# Maturing a Nanobody Against a U-box Domain, One Mutation at a Time

A tryptophan is the most distinctive residue of this site: a broad aromatic surface on a helix, with charged neighbours on either side. The target is the U-box domain of Putative U-box domain-containing protein 46 from Arabidopsis thaliana. U-box domains are best known from ubiquitin ligases, where they recruit the ubiquitin-conjugating enzyme.

Target sequence: EVPKEFICTLSNTIMIEPVIIASGQTYEKRYITEWLKHERTCPKTKQVLSHRLWIPNHLISDLITQWCLVNKYD

The binder is a nanobody, a single antibody domain that usually meets its target through three loops, CDR1, CDR2 and CDR3.

Starting binder sequence: EVQLVESGGGVVQPGGSLRLSCVASRITVSSNVMAWYRQTPGNQRDWLATIYLGGPTLYADSVKGRFTVSRDNAKNTVYLQMNSLRPEDTALYYCRDLDLDYWGQGTLVTVSS

In silico complex, binder last:
Amino acid sequence: EVPKEFICTLSNTIMIEPVIIASGQTYEKRYITEWLKHERTCPKTKQVLSHRLWIPNHLISDLITQWCLVNKYD
Amino acid sequence: EVQLVESGGGVVQPGGSLRLSCVASRITVSSNVMAWYRQTPGNQRDWLATIYLGGPTLYADSVKGRFTVSRDNAKNTVYLQMNSLRPEDTALYYCRDLDLDYWGQGTLVTVSS
Repeated sequence: EVPKEFICTLSNTIMIEPVIIASGQTYEKRYITEWLKHERTCPKTKQVLSHRLWIPNHLISDLITQWCLVNKYD
Repeated sequence: EVQLVESGGGVVQPGGSLRLSCVASRITVSSNVMAWYRQTPGNQRDWLATIYLGGPTLYADSVKGRFTVSRDNAKNTVYLQMNSLRPEDTALYYCRDLDLDYWGQGTLVTVSS
């Protein structure tokens, strides 16, 4: 079973490029960047964001990679 | 090859409703992020609504509360339900597949008395 933390709520799929936004929530990069073109809120928390910037979530990315290797998940 | 075909446009009086359809072909196993835009002569295409794979929807302020985007994956179709139409909603309406960056040819909506 895929941990919920590895799934982007915008896509309902395991994240390939997880990024953190100003609300502290993590999303798939390409979906959240499209969201932020049109809206300054966090999709989950509805918080109005102080900026539209994102940074890579290396922790989640590493955890996803390890989980997929151990579980032979493609 | 992927094709997007919009339909459901027409002439309607102010306050009326229309439902637009966007039928996709050759998108067989993946759900994509889909969006609706509209364009008036001499202007750029304006974004109206987006529907994400997980279900979240997002709307431009100008249509929020009046337009609803939805998806029927079994029919490979995205809908735009337009209520309380105004003359300023007159435009060519396009659906767009944001993952593949494909556009349909558009369907014309005219709101006039």

Residues are numbered sequentially along each chain as shown. On the target, the helical part of the site offers Arg30, Tyr31, Glu34, Trp35 and His38. Beside it lie the loop residues Thr9, Leu10, Ser11, Asn12 and Glu39. A binder therefore faces greasy, polar and charged ground at once.

Structures and binding effects alike are computed here; they may be plausible, but they are only predictions.

Each design below changes the best binder so far, called the baseline. The starting binder is the first baseline, and the model finds no reliable placement for it on the target. Try to guess each outcome from the mutation before reading on.

## 1. Leu58→Trp + Leu98→Trp

Note on Leu58→Trp in CDR2 plus Leu98→Trp in CDR3: predicted binding goes down. The baseline stays as it was.

Neither the old leucines nor the new tryptophans have a dependable position against the target, so there are no contacts to explain the drop. The two mutations also came together, so neither can be blamed alone.

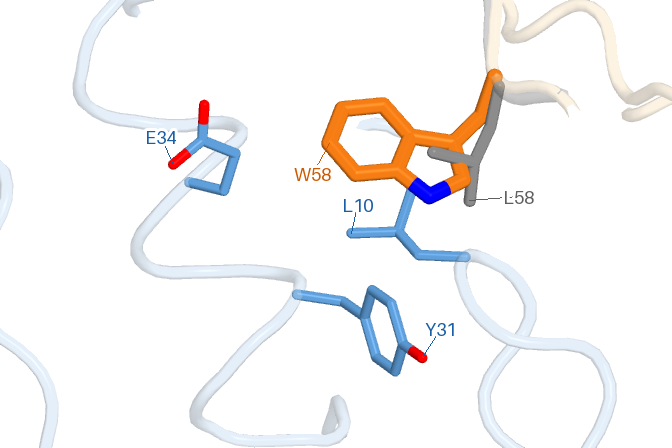
Leu58→Trp near target residues Leu10, Tyr31 and Glu34, with the old side chain in gray, the new one in orange and the target's residues in blue; the old binder is laid onto the new pose. Each close-up shows one of several predicted models, with close polar atoms joined by dashes; the description keeps to bonds found in a majority of the models.

## 2. Leu53→Pro

Entry for Leu53→Pro, in CDR2, binder against the target: a predicted improvement on the baseline. This design becomes the new baseline.

The model now settles on a placement, with Pro53 resting against the target's Ser11. Proline is more rigid than leucine, which may help the loop hold a shape that suits this surface.

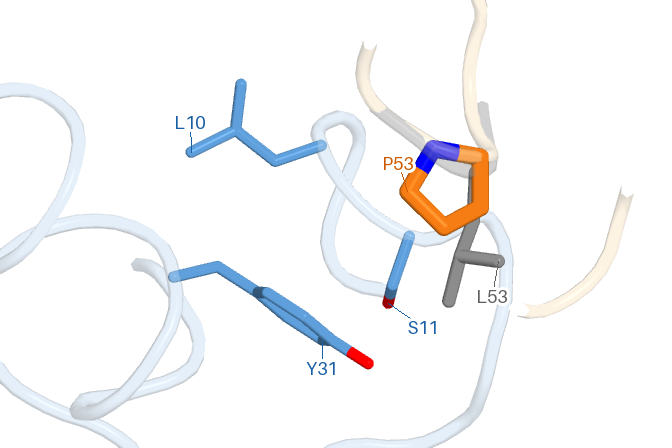
Leu53→Pro beside target residues Leu10, Ser11 and Tyr31.

## 3. Gly54→Leu

So, the Gly54→Leu variant versus the baseline: the variant is predicted to bind more weakly. The mutation, in CDR2, is not kept.

In the baseline, the backbone of Gly54 hydrogen-bonds with the backbone of the target's Leu10. With leucine there, the reliable placement is lost, and that bond with it. Glycine has no side chain, so the likely problem is the bulk that leucine adds.

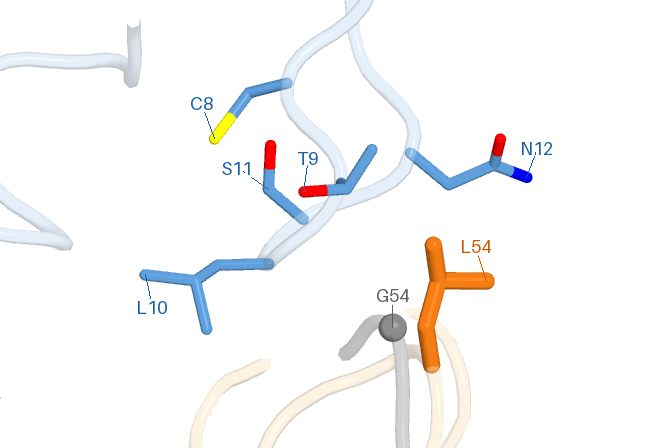
Gly54→Leu beside the target loop from Cys8 to Asn12.

## 4. Leu98→Arg

The Leu98→Arg variant, changed in CDR3, is set against the baseline, and its predicted binding is indistinguishable. The baseline is left unchanged.

Leu98 sits against the target's Glu34. Arg98 does too, and adds a salt bridge, as expected when a positive side chain meets a negative one. Elsewhere, Leu58 gains contact with His38, Lys64 a salt bridge with Glu39, and Asp99 a hydrogen bond to Tyr31. The contacts do not show why these gains bring no predicted benefit.

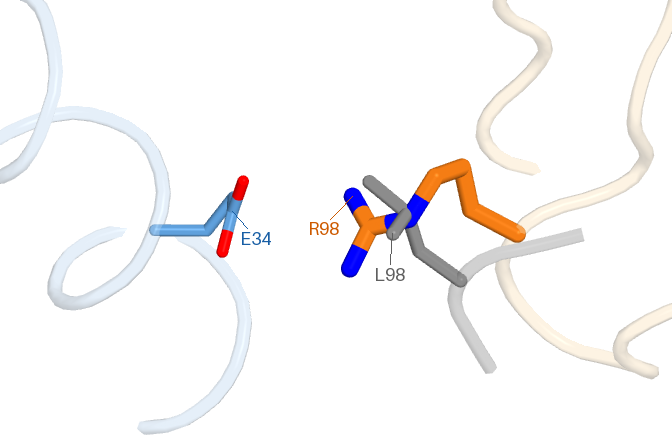
Leu98→Arg facing the target's Glu34.

## 5. Gly54→Phe

Note on Gly54→Phe, in CDR2: predicted binding goes down, and by a large margin. The baseline stands.

The backbone hydrogen bond between Gly54 and the target's Leu10 disappears again, along with any trustworthy placement. Phenylalanine puts a large aromatic ring where there was no side chain at all, so crowding is again the likely reason.

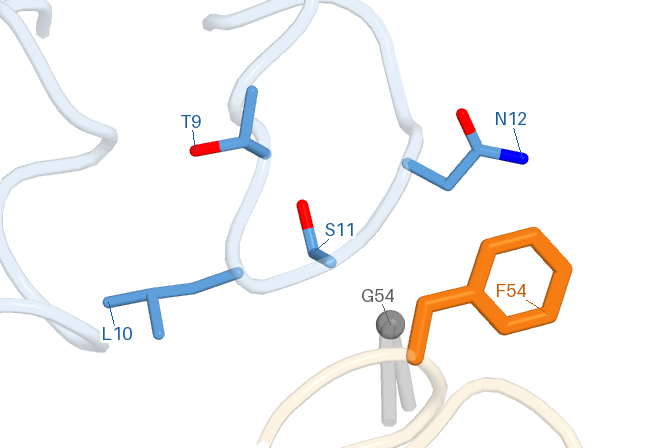
Gly54→Phe beside target residues Thr9, Leu10, Ser11 and Asn12.

## 6. Pro56→Glu + Leu58→Phe

Entry for Pro56→Glu plus Leu58→Phe, both in CDR2, binder against the target: a large predicted regression from the baseline, which is retained.

Before the change, Pro56 lies against the target's Leu10 and Trp35, while Leu58 covers Trp35 and Glu39. Afterwards, neither position has a reliable contact. Glutamate brings charge to a spot that had met mostly greasy surface, which may hurt, but the pair cannot show how much each mutation contributes.

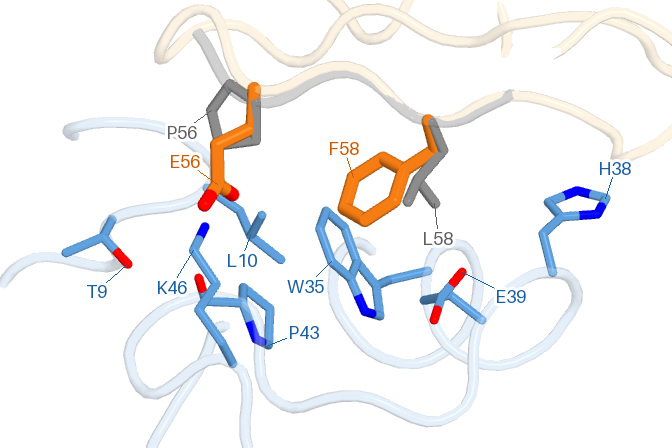
Leu58→Phe and Pro56→Glu near target residues including Leu10, Trp35, His38 and Glu39, with the variant laid onto the earlier design's pose.

## 7. Gly54→Glu

So, the Gly54→Glu variant versus the baseline: the variant, changed in CDR2, is predicted to bind more weakly. The glycine stays.

This time the backbone hydrogen bond with the target's Leu10 survives, and Glu54 also touches Leu10, Ser11 and Asn12. Tyr52 gains a hydrogen bond to the backbone of Tyr31, and Asp99 both touches Tyr31 and hydrogen-bonds to it. Pro56, however, loses Leu10. More contacts do not mean a better prediction here; one possible reason is that the new negative charge meets no positive partner among the loop residues it touches.

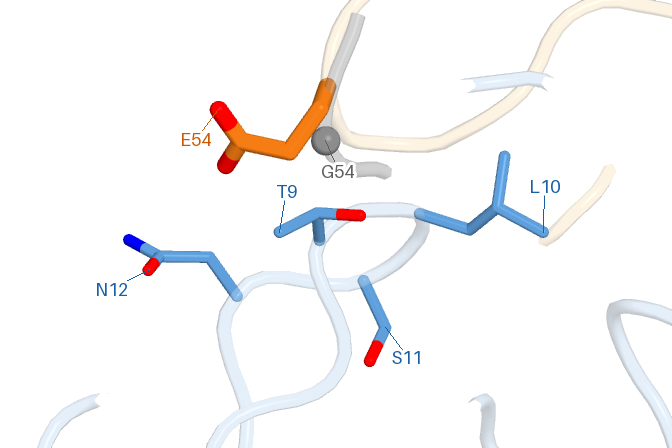
Gly54→Glu beside target residues Thr9, Leu10, Ser11 and Asn12.

## 8. Pro53→Leu + Leu58→Val

The variant carrying Pro53→Leu plus Leu58→Val, both in CDR2, is set against the baseline, and its predicted binding is inferior. Neither mutation is carried forward.

Leu53 still meets the target's Ser11, and adds contact with Tyr31 and a backbone-to-backbone hydrogen bond with Leu10. Val58 keeps Glu39 but loses Trp35, plausibly because valine is smaller than leucine. Whether that loss or the missing proline drives the result is unresolved.

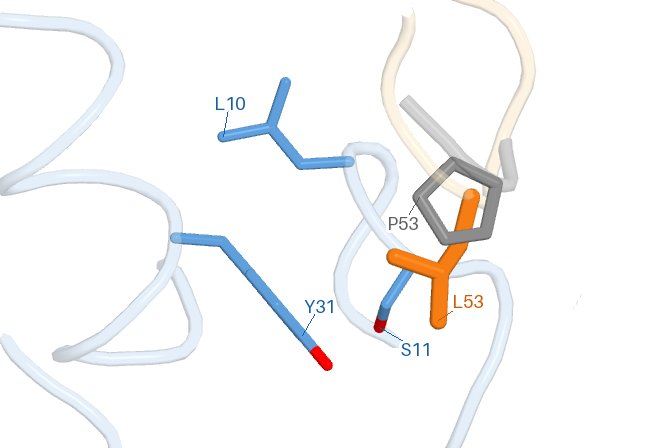
Pro53→Leu beside target residues Leu10, Ser11 and Tyr31.

## 9. Asp99→Thr

Note on Asp99→Thr, in CDR3: predicted binding goes down. The baseline keeps its aspartate.

Asp99 lies against the target's Arg30 and forms a salt bridge with it. Thr99 makes only marginal contact with Arg30 and Tyr31. Threonine carries no charge, so the lost attraction to Arg30 is a likely cause, and here no second mutation blurs the picture.

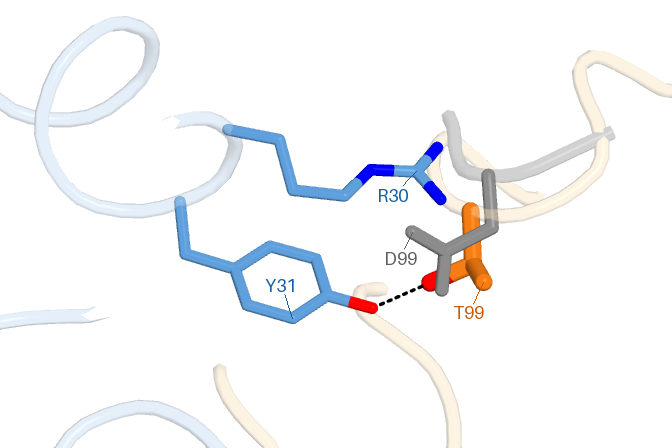
Asp99→Thr near target residues Arg30 and Tyr31.

## 10. Tyr52→Leu + Gly54→Leu

Entry for Tyr52→Leu plus Gly54→Leu, both in CDR2, binder against the target: a large predicted regression from the baseline, which does not change.

Tyr52 touches the target's Leu10, Tyr31 and Trp35, and its side chain hydrogen-bonds to the backbone of Trp35. Gly54 supplies its usual backbone bond with Leu10. No reliable placement remains after the change. Leucine has neither tyrosine's ring nor its hydroxyl, so losing Tyr52 may well matter, but Gly54→Leu was already predicted to be harmful alone.

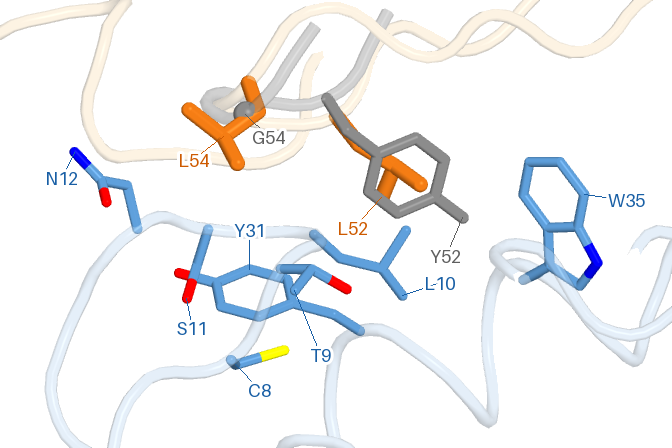
Gly54→Leu and Tyr52→Leu near target residues including Leu10, Asn12, Tyr31 and Trp35.

## 11. Leu98→Pro

So, the Leu98→Pro variant versus the baseline: the variant, changed in CDR3, is predicted to bind tighter. It becomes the new baseline.

Pro98 sits against the target's Glu34 just as Leu98 did, and over in CDR2 Pro53 gains contact with Tyr31. That is a small change in contacts. Proline's rigidity may steady the loop, though the contacts themselves cannot confirm it.

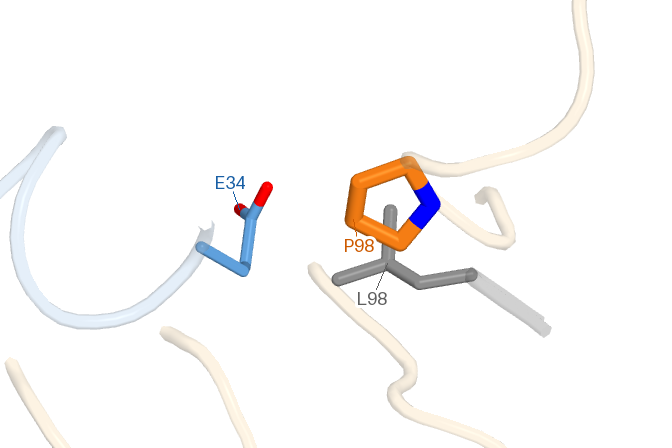
Leu98→Pro beside the target's Glu34.

## 12. Pro98→Arg + Asp99→Thr

The variant carrying Pro98→Arg plus Asp99→Thr, neighbours in CDR3, is set against the baseline, and its predicted binding is far inferior. The baseline holds.

Arg98 forms a salt bridge with the target's Glu34, and its backbone hydrogen-bonds to Arg30, but its positive charge also lies close to that of Arg30. Thr99 gives up the salt bridge Asp99 made with Arg30. The whole pose shifts: Tyr52 loses its bond to the backbone of Trp35, Gly54 its bond with Leu10, and Pro56 its contact with Leu10. Together, the mutations replace attraction to Arg30 with likely repulsion, though their separate shares are unknown.

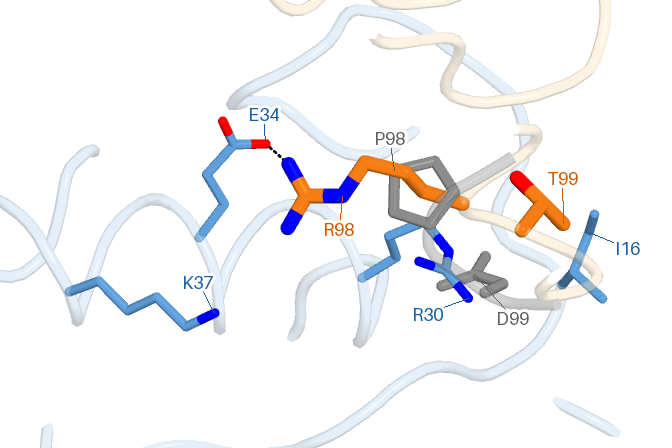
Pro98→Arg and Asp99→Thr near target residues including Arg30, Glu34 and Lys37, with the old binder laid onto the new pose.

## 13. Gly54→Ser

Note on Gly54→Ser, in CDR2: predicted binding goes down, and steeply. The baseline keeps its glycine.

In the current baseline, the backbone of Gly54 hydrogen-bonds with the backbone of the target's Leu10 and also to Asn12. With serine, no dependable placement is left. Serine is small, so even a modest side chain seems to be unwelcome here.

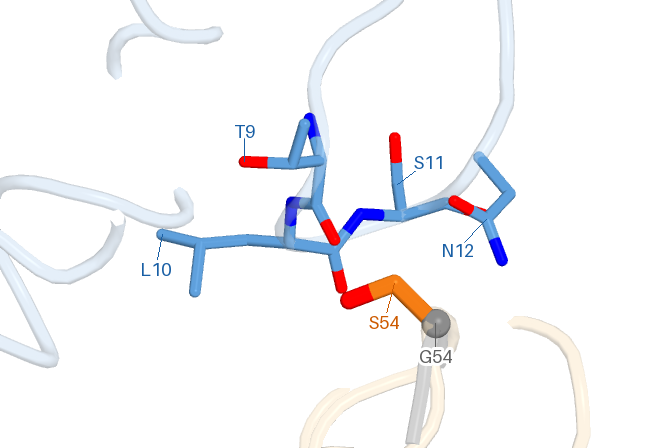
Gly54→Ser beside target residues Thr9, Leu10, Ser11 and Asn12, with the variant laid onto the earlier design's pose.

## 14. Leu58→Gly + Asp99→Glu

Entry for Leu58→Gly in CDR2 plus Asp99→Glu in CDR3, binder against the target: a predicted improvement on the baseline. Both mutations are carried forward.

Leu58 had covered the target's Trp35 and Glu39; Gly58 only grazes Glu39. Glu99 keeps the salt bridge with Arg30 and adds closer contact with it, which fits a longer side chain of the same charge. Tyr52 also gains contact with Glu34. The gains appear around Glu99 and Tyr52, but the pair does not reveal which mutation earns the improvement.

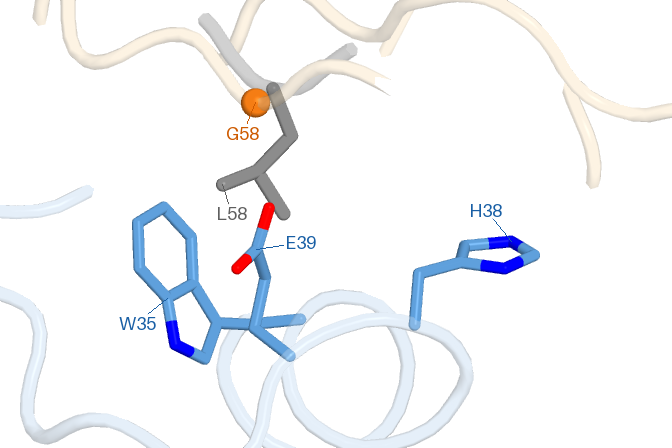
Leu58→Gly near target residues Trp35, His38 and Glu39.

## 15. Pro53→Tyr

So, the Pro53→Tyr variant versus the baseline: the variant, changed in CDR2, is predicted to bind far more weakly. The proline remains.

Pro53 touches the target's Ser11 and Tyr31. With Tyr53, the model no longer finds a trustworthy placement. Tyrosine is much larger than proline, so it may simply not fit in this tight part of the interface.

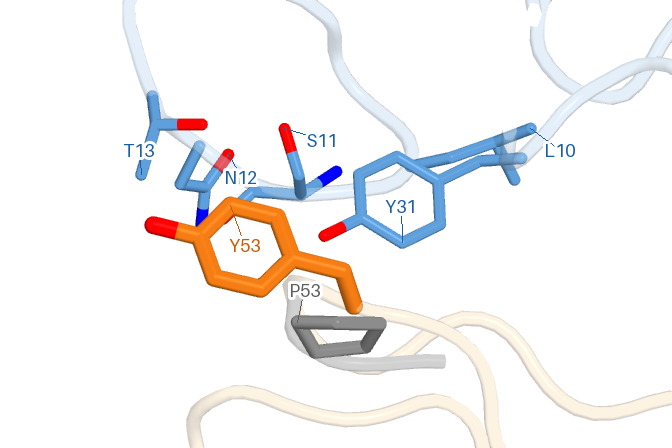
Pro53→Tyr near target residues including Leu10, Ser11, Asn12 and Tyr31, with the variant laid onto the earlier design's pose.

## 16. Ser31→Lys + Tyr59→Leu

The variant carrying Ser31→Lys in CDR1 plus Tyr59→Leu in CDR2 is set against the baseline, and its predicted binding is superior. It becomes the new baseline.

Lys31, like Ser31, stays on the fringe of the target's Arg30 and Tyr31. At position 59, a slight contact with Glu39 becomes a hydrogen bond from the binder's backbone to Glu39. Asn32 loses its hydrogen bond to Arg30. The new bond may help, but it does not come from leucine's side chain, and the two mutations are not separated.

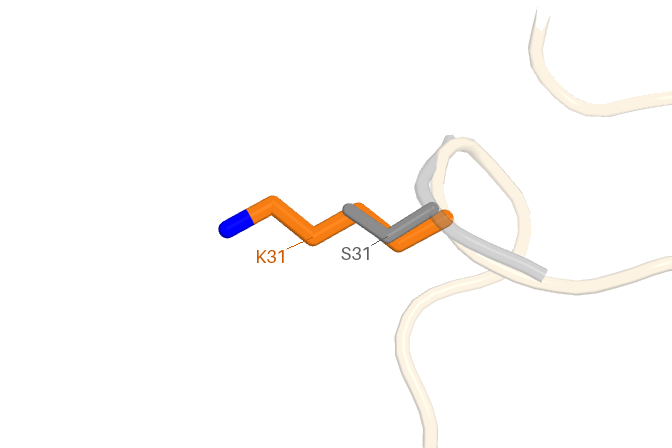
Ser31→Lys, with no target residue close enough to be drawn.

## 17. Pro53→Tyr + Leu59→Ser

Note on Pro53→Tyr plus Leu59→Ser, both in CDR2: predicted binding goes down by a large margin. Neither mutation is kept.

Tyr53 touches the target's Ser11 and Asn12 and forms a backbone-to-backbone hydrogen bond with Leu10. Ser59 loses the backbone bond to Glu39. The pose shifts, and there are gains: Val33 meets Ser11, Pro56 meets Trp35, and Tyr52 hydrogen-bonds to Glu34. But Tyr52 loses its packing against Glu34 and its bond to the backbone of Trp35, and Gly54 loses its bond with Leu10. Tyrosine's bulk at position 53 is again a plausible cause, though Leu59→Ser may contribute.

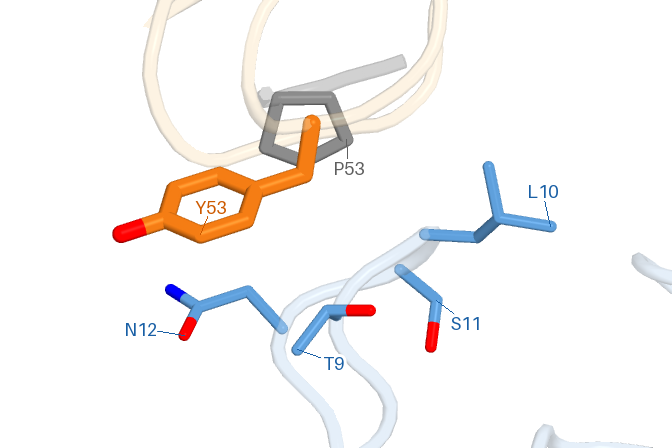
Pro53→Tyr beside target residues Thr9, Leu10, Ser11 and Asn12, with the old binder laid onto the new pose.

## The overall best

The best design is the one that added Ser31→Lys and Tyr59→Leu. It also carries Leu53→Pro, Leu98→Pro, Leu58→Gly and Asp99→Glu. It is predicted to bind far better than the starting binder, and the model places it with confidence.

Final binder sequence: EVQLVESGGGVVQPGGSLRLSCVASRITVSKNVMAWYRQTPGNQRDWLATIYPGGPTGLADSVKGRFTVSRDNAKNTVYLQMNSLRPEDTALYYCRDPELDYWGQGTLVTVSS

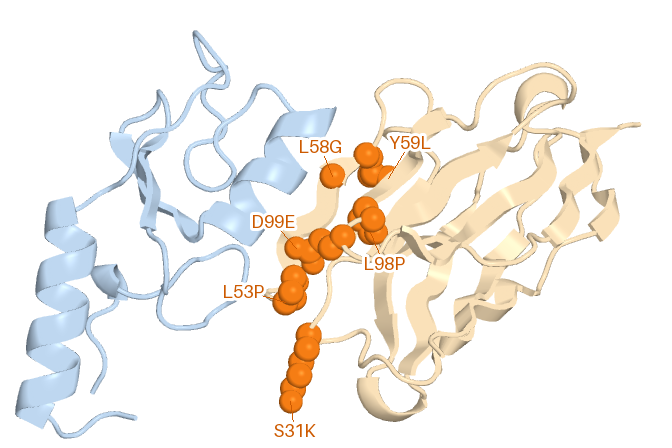
The whole final complex, with the target in pale blue, the binder in pale orange and the side chains that differ from the start shown as orange spheres.

## What this target wants from a binder

The predictions favor a CDR2 that lies close to the target's Leu10 loop. Position 54 should be glycine: leucine, phenylalanine, glutamate and serine all fared worse there, even when the backbone bond to Leu10 survived. Position 53 favors a compact, rigid proline near Ser11 and Tyr31. Tyrosine there did badly alone and in a pair, while leucine's return was tested only alongside another mutation.

Tyr52 looks like the central anchor. It spans Leu10, Tyr31, Glu34 and Trp35, and bonds to the backbone of Trp35, so an aromatic side chain with a hydroxyl suits it. Its one replacement came with a harmful partner, so its own worth is inferred. The same caution applies to Pro56, which offers a nonpolar surface to Leu10.

In CDR3, position 99 needs a negative charge to pair with Arg30. Neutral threonine was predicted to be worse; glutamate appeared in an improved pair. Proline suits position 98, beside Glu34, whereas arginine there gained a salt bridge without a predicted benefit.

At the edges, position 58 tolerates glycine in a successful pair, and position 59 contributes through its backbone bond to Glu39. Lys31 has no clear contact to explain a role. Above all, avoid side chains at position 54, bulk at position 53 and the loss of negative charge at position 99, and do not assume that added contacts mean tighter predicted binding.